# Nanobody variants against the UPF0102 protein SAMN05444276_101477

The target is UPF0102 protein SAMN05444276_101477, from Rhodobacterales.

Target sequence: MQTAMPWVTQTRPRTAPAGVRAARGLAAHASGHSAEARVADHYRDRGAEVLERCWRSPAGEVDLIVRDGEAVVFVEVKKADTHDAAAARLSRRQMDRICTAALIYADKLPGGALTDIRFDAALVDATGRVEVIENAFGLN

Starting nanobody, numbered sequentially along the chain: EVQLVESGGGLVQPGRSLTLSCAASGFTFSGNLAGWYRQAPGKQRELVAAITSEYTRYADSVKGRFTISRDNAKNSIYLQMNSLRPEDTALYYCAAFDFDRNREYWGQGTQVTVSS

The predicted pose of the binder on its target:
């Protein structure tokens, strides 16, 4: 059982410039059944706001960043034949990349806000069904 | 068995400095997430500083005064606390997340008291 540490920052959500989002949006529409798109819809259906898709940082790419209530959630999408296979431990390199990217993202948010940061794993099986492990890694 | 052992807490006057240390056994800080948290009486535990492979982040209230560092040879992290204020009085915890084992670890905490 994993719990993630709350990161307390006072930030307002940022969105990418319209031009950059439009280009990524067109690619996402073209692949509208991708595991990442399904996960984004899953979070939206639960009331979360998608902040970034395929966000690129110096530390690497983050699949999805959402605001879920007061938390800014960094999501790694894993696809496998079953949710159990997808639930296999995230690799060390992936977790280090995501945690580093979260520090970069939070440091760049306007206002220097104290916001809870959470790390989720979103597991997509062969049928496209999504299960989310909240607080899948990170300090609690 | 993993242990994180904090040291260096104590009573200090405002404006002075203090260095906290956290030594790990059974776990390696290099390549993992680590940090310092604090909890003052009646308050929620809050992040003070965090470090990953190449990035550090600080709570706004300590930026410019506190510095987190890691010494891989000693398998330790440190918190250099300068220009201490009474508001920094808290129990300070060393914490780490082992990416390979997918486990978090916490120390017992070390008390820092800043008062005249």
């Amino acid at each position: 059982m994993q719990t993630a540490m709350p990161w307390v920052t006072q930030t307002r959500p940022r969105t990418a410039p319209a031009g950059v989002r439009a280009a990524r949006g067109l690619a996402a529409h073209a692949s509208g059944h991708s595991a990442e798109a399904r996960v984004a819809d899953h979070y939206r259906d639960r009331g979360a706001e998608v902040l970034e898709r395929c966000w690129r940082s110096p530390a690497g790419e983050v699949d999805l960043i959402v605001r879920d209530g007061e938390a800014v959630v960094f999501v790694e999408v894993k696809k496998a034949d079953t949710h159990d296979a997808a639930a296999a431990r995230l690799s060390r390199r992936q977790m280090d990349r995501i945690c580093t990217a979260a520090l970069i993202y939070a440091d760049k948010l306007p206002g220097g806000a104290l916001t809870d940061i959470r790390f989720d794993a979103a597991l997509v099986d062969a049928t496209g069904r999504v299960e989310v492990i909240e607080n899948a890694f990170g300090l609690n | 068995e993993v242990q994180l052992v904090e040291s260096g807490g104590g009573l200090v006057q405002p404006g002075r400095s203090l260095t906290l240390s956290c030594a790990a056994s059974g776990f390696t800080f290099s390549g993992n997430l680590a940090g310092w948290y604090r909890q003052a009486p009646g308050k929620q535990r809050e992040l003070v500083a965090a470090i990953t492979s190449e990035y550090t982040r600080y709570a706004d209230s300590v930026k410019g005064r506190f510095t987190i560092s890691r010494d891989n040879a000693k398998n330790s992290i440190y918190l250099q606390m300068n220009s201490l204020r009474p508001e920094d009085t808290a129990l300070y915890y060393c914490a780490a997340f082992d990416f390979d084992r997918n486990r978090e670890y916490w120390g017992q905490g070390t008390q820092v008291t800043v008062s005249s």

All structures here are predicted, and each effect on binding is judged from the computed interface rather than measured.

## Round 1: T52V, Y55A and A96L

Combining T52V and Y55A in CDR2 with A96L in CDR3 gives a large predicted loss. In the starting design, binder Thr52 rests against target Cys99 and Thr100 and hydrogen-bonds to the latter. Binder Tyr55 covers Thr100, Leu103 and Ile104 on the same target helix, while binder Ala96 only grazes target Leu139. The variant cannot be placed reliably. Removing the aromatic ring is a plausible cause, but the three effects cannot be separated.

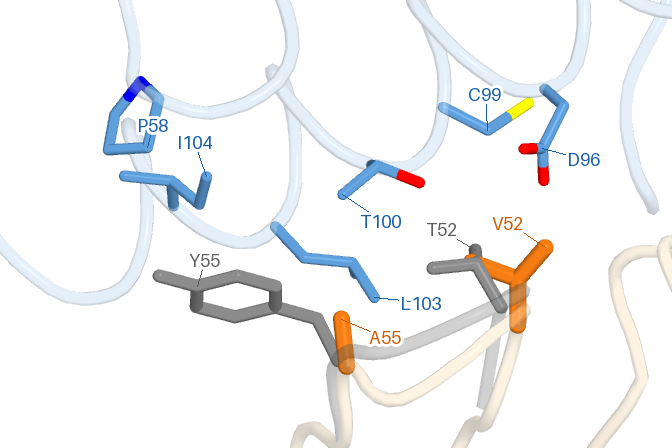
Y55A and T52V are overlaid on the earlier pose near target Cys99, Thr100, Leu103 and Ile104, with old side chains gray, new ones orange and target residues blue. The close-ups each come from a single predicted structure, whose polar contacts are dashed; some don't hold up in repeat predictions, and the text doesn't count them.

## Round 2: D100Y

With D100Y in CDR3, computed binding goes down sharply. Binder Asp100 lies against target Arg92, forms a salt bridge with it, and makes a backbone hydrogen bond to target Arg89. Tyrosine puts a large neutral ring where the negative charge was, and no dependable binding mode emerges. The charge pair probably helps anchor this loop.

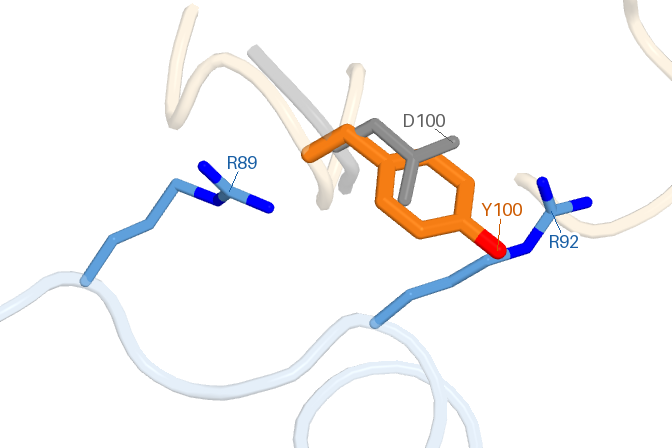
D100Y is overlaid on the earlier pose beside target Arg89 and Arg92.

## Round 3: L33F

The CDR1 change L33F comes out behind in the prediction. Binder Leu33 sits against Gly138 and Leu139 in the target's C-terminal tail. Phenylalanine is also hydrophobic, yet it leaves the binder's position uncertain, which suggests that a broad, rigid ring fits this space less well.

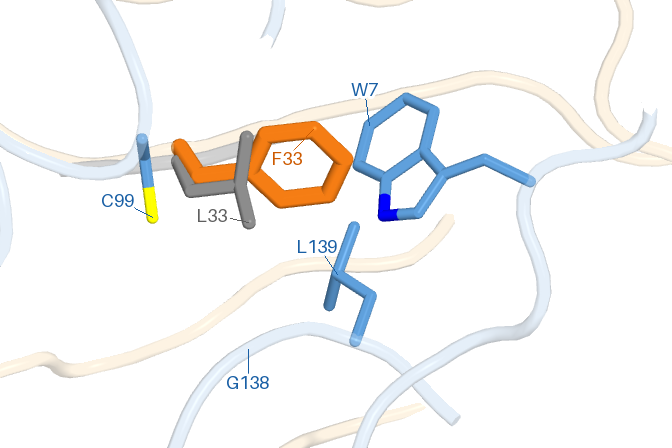
L33F is superimposed on the earlier pose near target Cys99, Gly138 and Leu139.

## Round 4: F99H

F99H in CDR3 is predicted to be very harmful. Binder Phe99 lies across Arg92, Met95, Asp96 and Cys99 of the target helix, where sulfur-containing side chains and the carbon stems of charged ones offer a nonpolar surface. The histidine variant has no convincing placement. Its smaller, more polar ring likely covers that surface poorly.

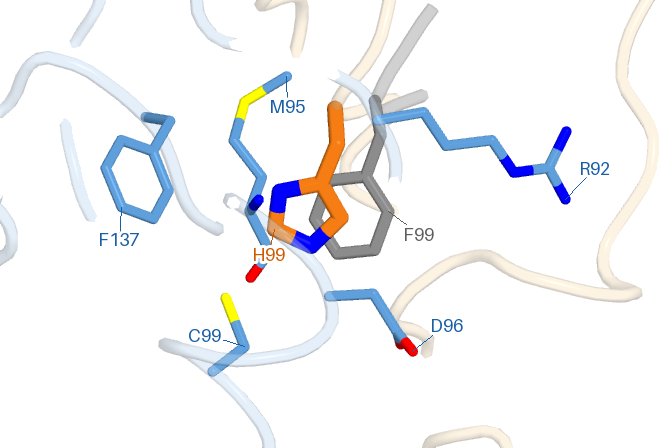
F99H is overlaid on the earlier pose among target Arg92, Met95, Asp96 and Cys99.

## Round 5: F97L

Computed binding stays about level with F97L in CDR3. Binder Phe97 touches target Phe137, Gly138 and Leu139, whereas leucine reaches only Phe137. The nanobody shifts, losing the hydrogen bond from its Arg45 to the backbone of target Asn140 and the backbone hydrogen bond between its Asp100 and target Arg89. The ring appears dispensable, but leucine brings no advantage and is not kept.

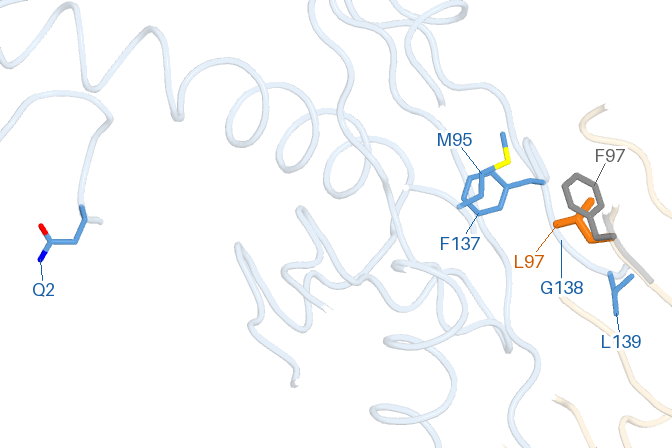
F97L is shown beside target Phe137, Gly138 and Leu139.

## Round 6: G31I

The modelled interface deteriorates badly with G31I in CDR1. Binder Gly31 hydrogen-bonds through its backbone to target Arg92, and the isoleucine variant yields no trustworthy complex. Although this bond needs no side chain, one that branches right next to the backbone may disturb the loop shape that presents it.

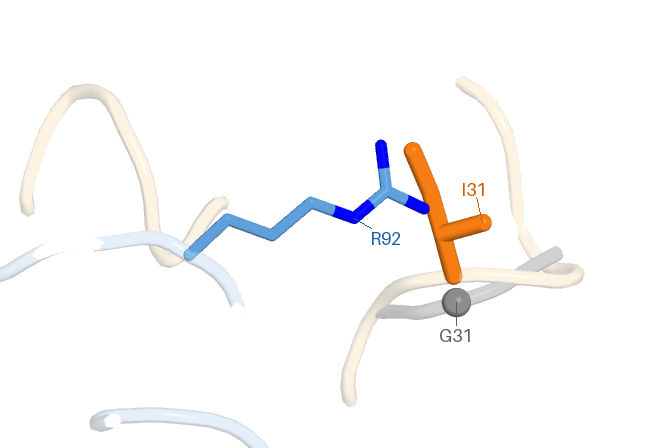
G31I is laid onto the earlier pose next to target Arg92.

## Round 7: N102D

N102D in CDR3 falls far behind in the prediction. Binder Asn102 only brushes target Arg89, Met95, Ala136 and Phe137, yet with aspartate the docking becomes unreliable. Such light contacts do not explain a loss this large, though a charge partly shielded from water could be costly.

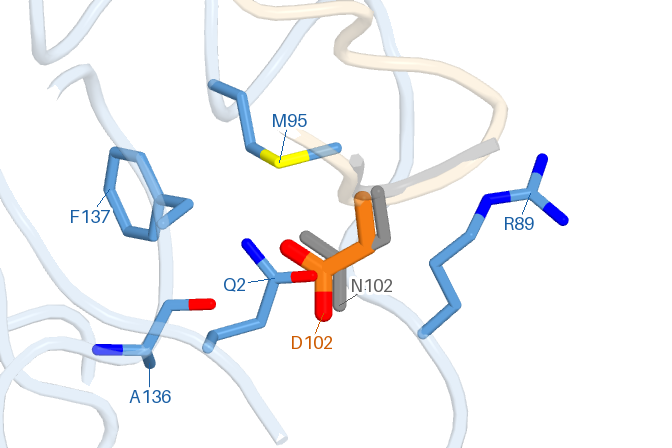
N102D is overlaid on the earlier pose near target Arg89, Met95, Ala136 and Phe137.

## Round 8: N102S

At the same position, N102S is a predicted loss. Serine is neutral and shorter than asparagine, and the binder's placement is again doubtful. Charge therefore cannot be the whole explanation for this position's sensitivity. The amide may support the shape of CDR3, although its faint contacts with the target do not establish that.

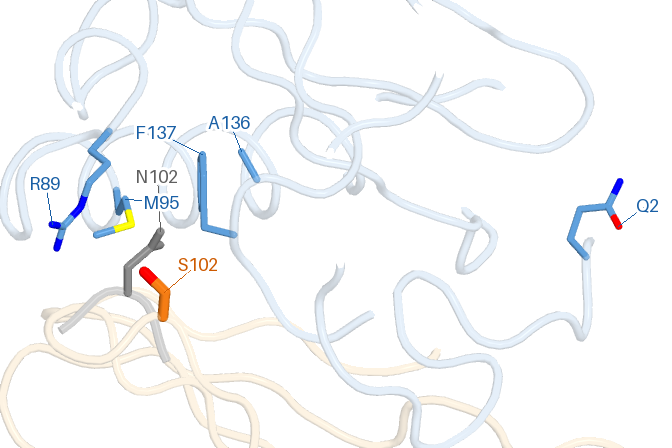
N102S is shown with target Arg89, Met95, Ala136 and Phe137.

## Round 9: D100Q

D100Q is predicted to be strongly harmful. Glutamine can form hydrogen bonds but cannot replace the salt bridge from binder Asp100 to target Arg92, and no well-defined complex results. Two quite different neutral residues have now fared poorly here, which points to the negative charge. The starting design remains the best design so far.

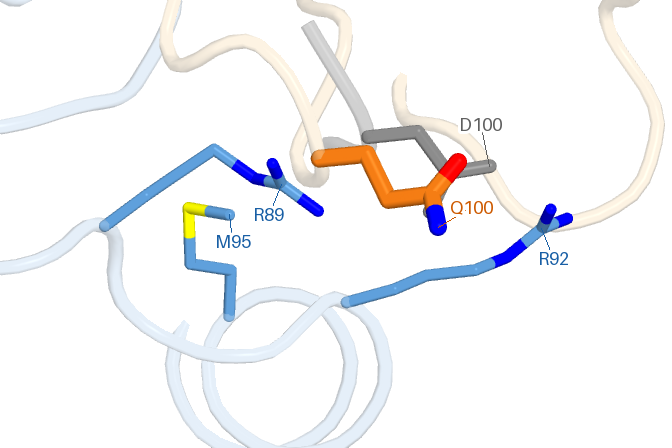
D100Q is superimposed on the earlier pose beside target Arg89, Arg92 and Met95.

## Round 10: E104K

The modelled interface improves with E104K in CDR3. Binder Glu104 hydrogen-bonds to target Thr3 and to the backbone of target Asn140. Lysine instead lies along target Leu139 and Asn140 and bonds to the backbone of both. Since Asn140 ends the target chain, a positive side chain plausibly suits its terminal carboxylate and the nearby carbonyls.

Elsewhere, binder Ser53 gains a backbone hydrogen bond to target Asp96. Binder Phe97 loses contact with target Leu139, and binder Arg45 and Asp100 lose their hydrogen bonds to target Asn140 and Arg89, respectively. E104K is carried forward.

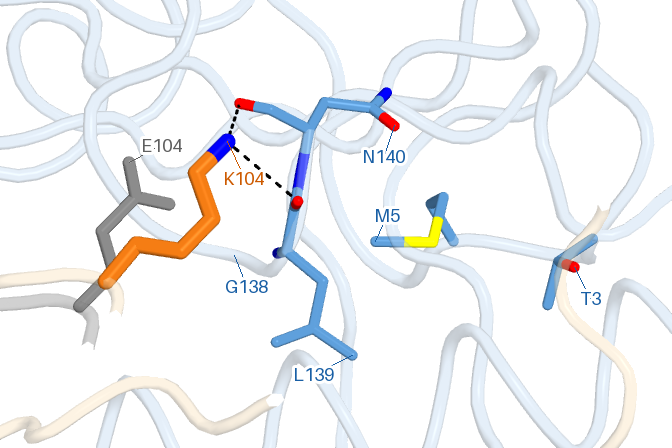
E104K is shown with target Thr3, Leu139 and Asn140.

## Round 11: F99I

Computed binding drops steeply when F99I is added. Isoleucine replaces the binder ring that spans target Arg92, Met95, Asp96 and Cys99, and the prediction no longer settles on an arrangement. Taken with F99H, this suggests that the site needs a side chain that is broad and flat as well as nonpolar.

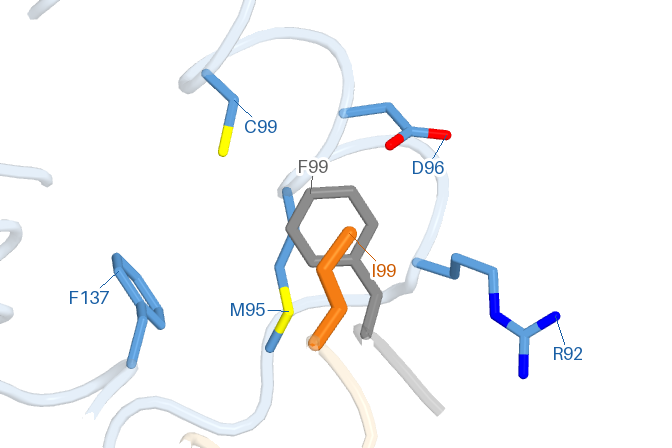
F99I is shown among target Arg92, Met95, Asp96 and Cys99.

## Round 12: T52V

As a single change to the best design so far, T52V comes out ahead in the prediction. Valine swaps threonine's hydroxyl for a methyl, giving up the hydrogen bond to target Thr100 and moving its packing from target Cys99 and Thr100 to Thr100 and Leu103. Binder Asp100 gains packing against target Arg92, while binder Ser53 and Tyr55 lose hydrogen bonds to target Asp96 and Asp107, respectively.

This stretch of helix seems to reward nonpolar coverage more than polar bonds, and T52V is kept. The loss in round 1 thus probably involves the other changes, although that variant also lacks E104K.

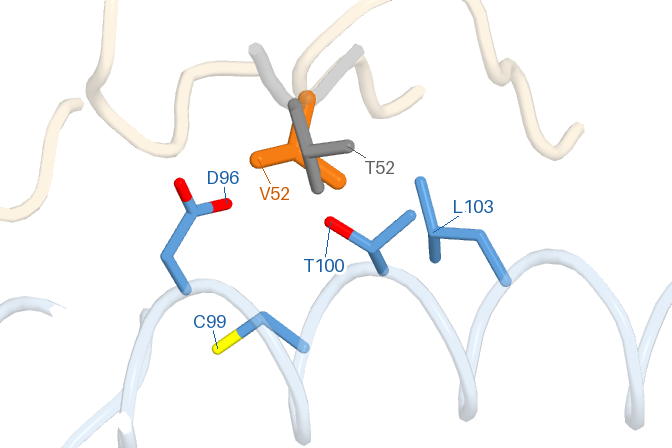
T52V is shown against target Asp96, Cys99, Thr100 and Leu103.

## Round 13: N102Q

N102Q is predicted to be harmless, with no real gain. The longer side chain makes fuller contact with target Met95, and binder Leu47 and Arg57 now touch target Leu114. Unlike aspartate and serine, glutamine retains a neutral amide, which may be why it is tolerated. The best design so far keeps Asn102.

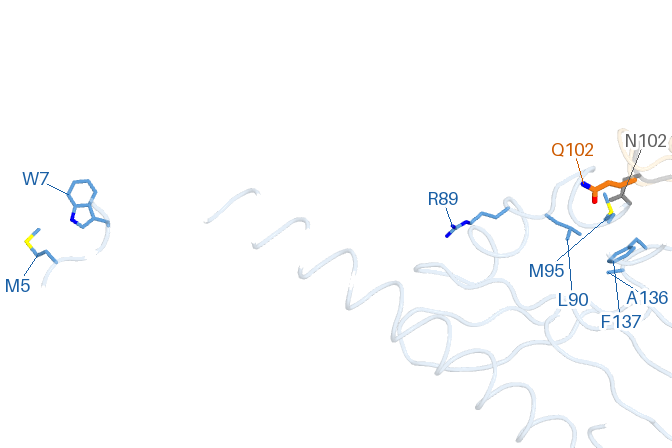
N102Q is shown near target Arg89, Met95, Ala136 and Phe137.

## Round 14: Y55F, R57I and F97T

Together, Y55F and R57I in CDR2 and F97T in CDR3 bring a predicted gain. Binder Phe55 covers target Thr100, Leu103 and Ile104 just as tyrosine does. Binder Ile57 retains arginine's contacts with target Leu103 and Ala106 and adds Ile117, placing an uncharged side chain on a hydrophobic patch. Binder Thr97 trades the ring's packing, by now against target Met95, Phe137 and Gly138, for a hydrogen bond to the Gly138 backbone.

In the binder's framework, Asp60 comes to rest against target Leu114, and their backbones form a hydrogen bond. Binder Asn102 gains packing with target Met95, while binder Lys104 loses it with target Leu139. All three changes are carried forward, and none can be credited alone.

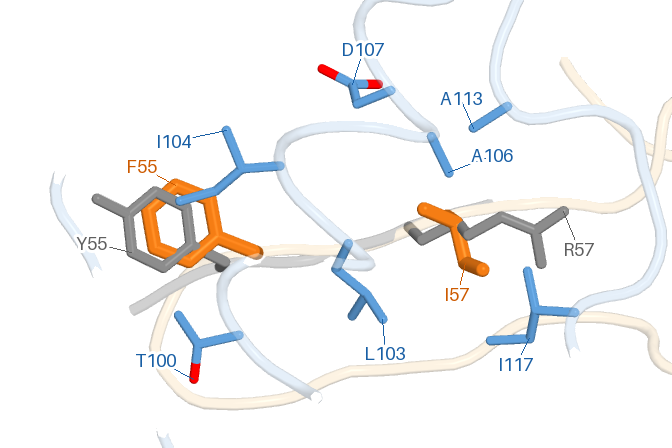
R57I and Y55F are shown with target Thr100, Leu103, Ile104, Ala106 and Ile117.

## Round 15: K104M

K104M causes a large predicted loss. In the best design so far, binder Lys104 hydrogen-bonds to the backbones of target Asn135 and Asn140 and leans on target Phe137 and Asn140. Methionine touches target Leu139 and Asn140 but makes neither bond. The nanobody also moves, separating its Leu33, Val52 and Ile57 from target Gly138, Leu103 and Ile117, respectively. A long side chain is apparently not enough, and lysine's charged amine likely helps hold the wider interface in register.

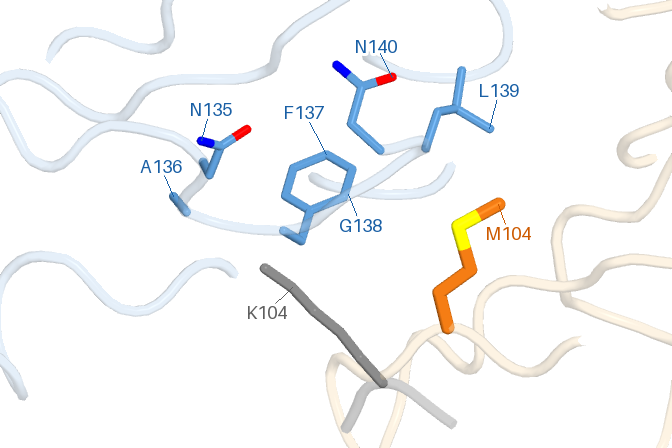
K104M is shown beside target Asn135, Phe137, Leu139 and Asn140.

## Round 16: G31N

The prediction is essentially unchanged by G31N. Binder Asn31 preserves glycine's backbone hydrogen bond to target Arg92. The position can evidently take a side chain, so isoleucine's difficulty more likely lies in its branching or nonpolar bulk. Glycine stays.

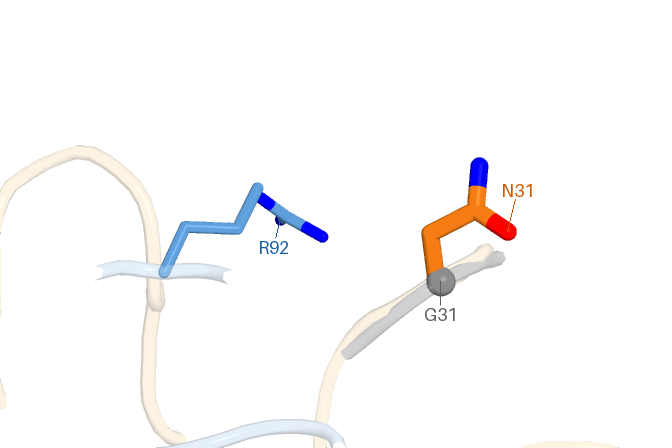
G31N is shown next to target Arg92.

## Round 17: A34M, F55V and N102F

With A34M in CDR1, F55V in CDR2 and N102F in CDR3, the modelled interface deteriorates severely. Before these changes, binder Ala34 skims target Leu139, binder Phe55 covers target Thr100, Leu103 and Ile104, and binder Asn102 meets target Met95. The variant has no credible docked position. Added bulk, the missing CDR2 ring or the lost amide could each contribute, and none of the changes is kept.

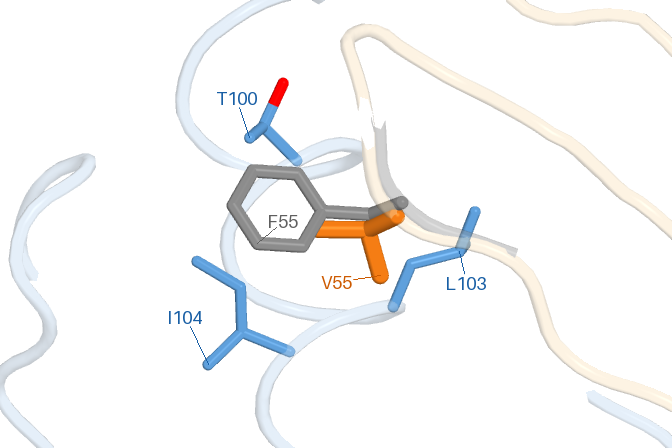
F55V is overlaid on the earlier pose near target Thr100, Leu103 and Ile104.

## The design with T52V, Y55F, R57I, F97T and E104K

The best design overall is that of round 14. It comes out far ahead of the starting design in the prediction, and its interface is modelled with confidence.

Final sequence: EVQLVESGGGLVQPGRSLTLSCAASGFTFSGNLAGWYRQAPGKQRELVAAIVSEFTIYADSVKGRFTISRDNAKNSIYLQMNSLRPEDTALYYCAATDFDRNRKYWGQGTQVTVSS

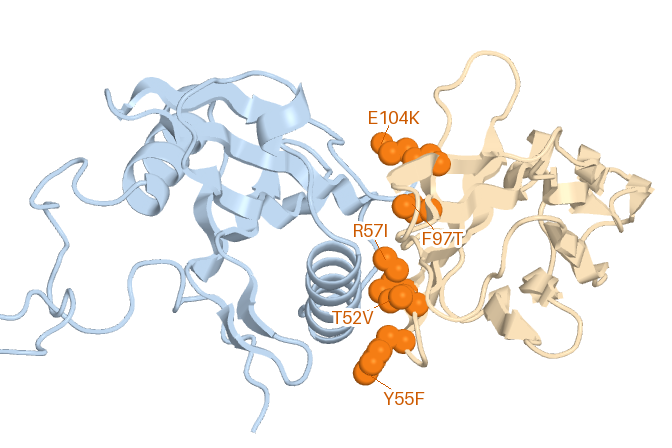
The whole final complex shows the target in pale blue and the binder in pale orange, with side chains that differ from the start as orange spheres.

Along the target helix, the predictions favor nonpolar coverage. Binder Leu33, Val52, Phe55 and Ile57 gather around target Leu103, and binder Phe99 spreads a flat ring from target Arg92 to Cys99. They also favor two charges on the binder: an acidic Asp100 paired with target Arg92, and a basic Lys104 donating hydrogen bonds to the backbone of the target's tail. Binder position 102 does best with a neutral amide, position 31 accepts glycine or asparagine, and position 97 need not be aromatic.

In the binder, the predictions argue against neutralizing Asp100 or Lys104, replacing Phe99 with a polar ring or a branched aliphatic side chain, enlarging Leu33 to phenylalanine, and placing isoleucine at 31 or aspartate or serine at 102. Small side chains at binder position 55 also look risky, though that evidence comes only from combined changes.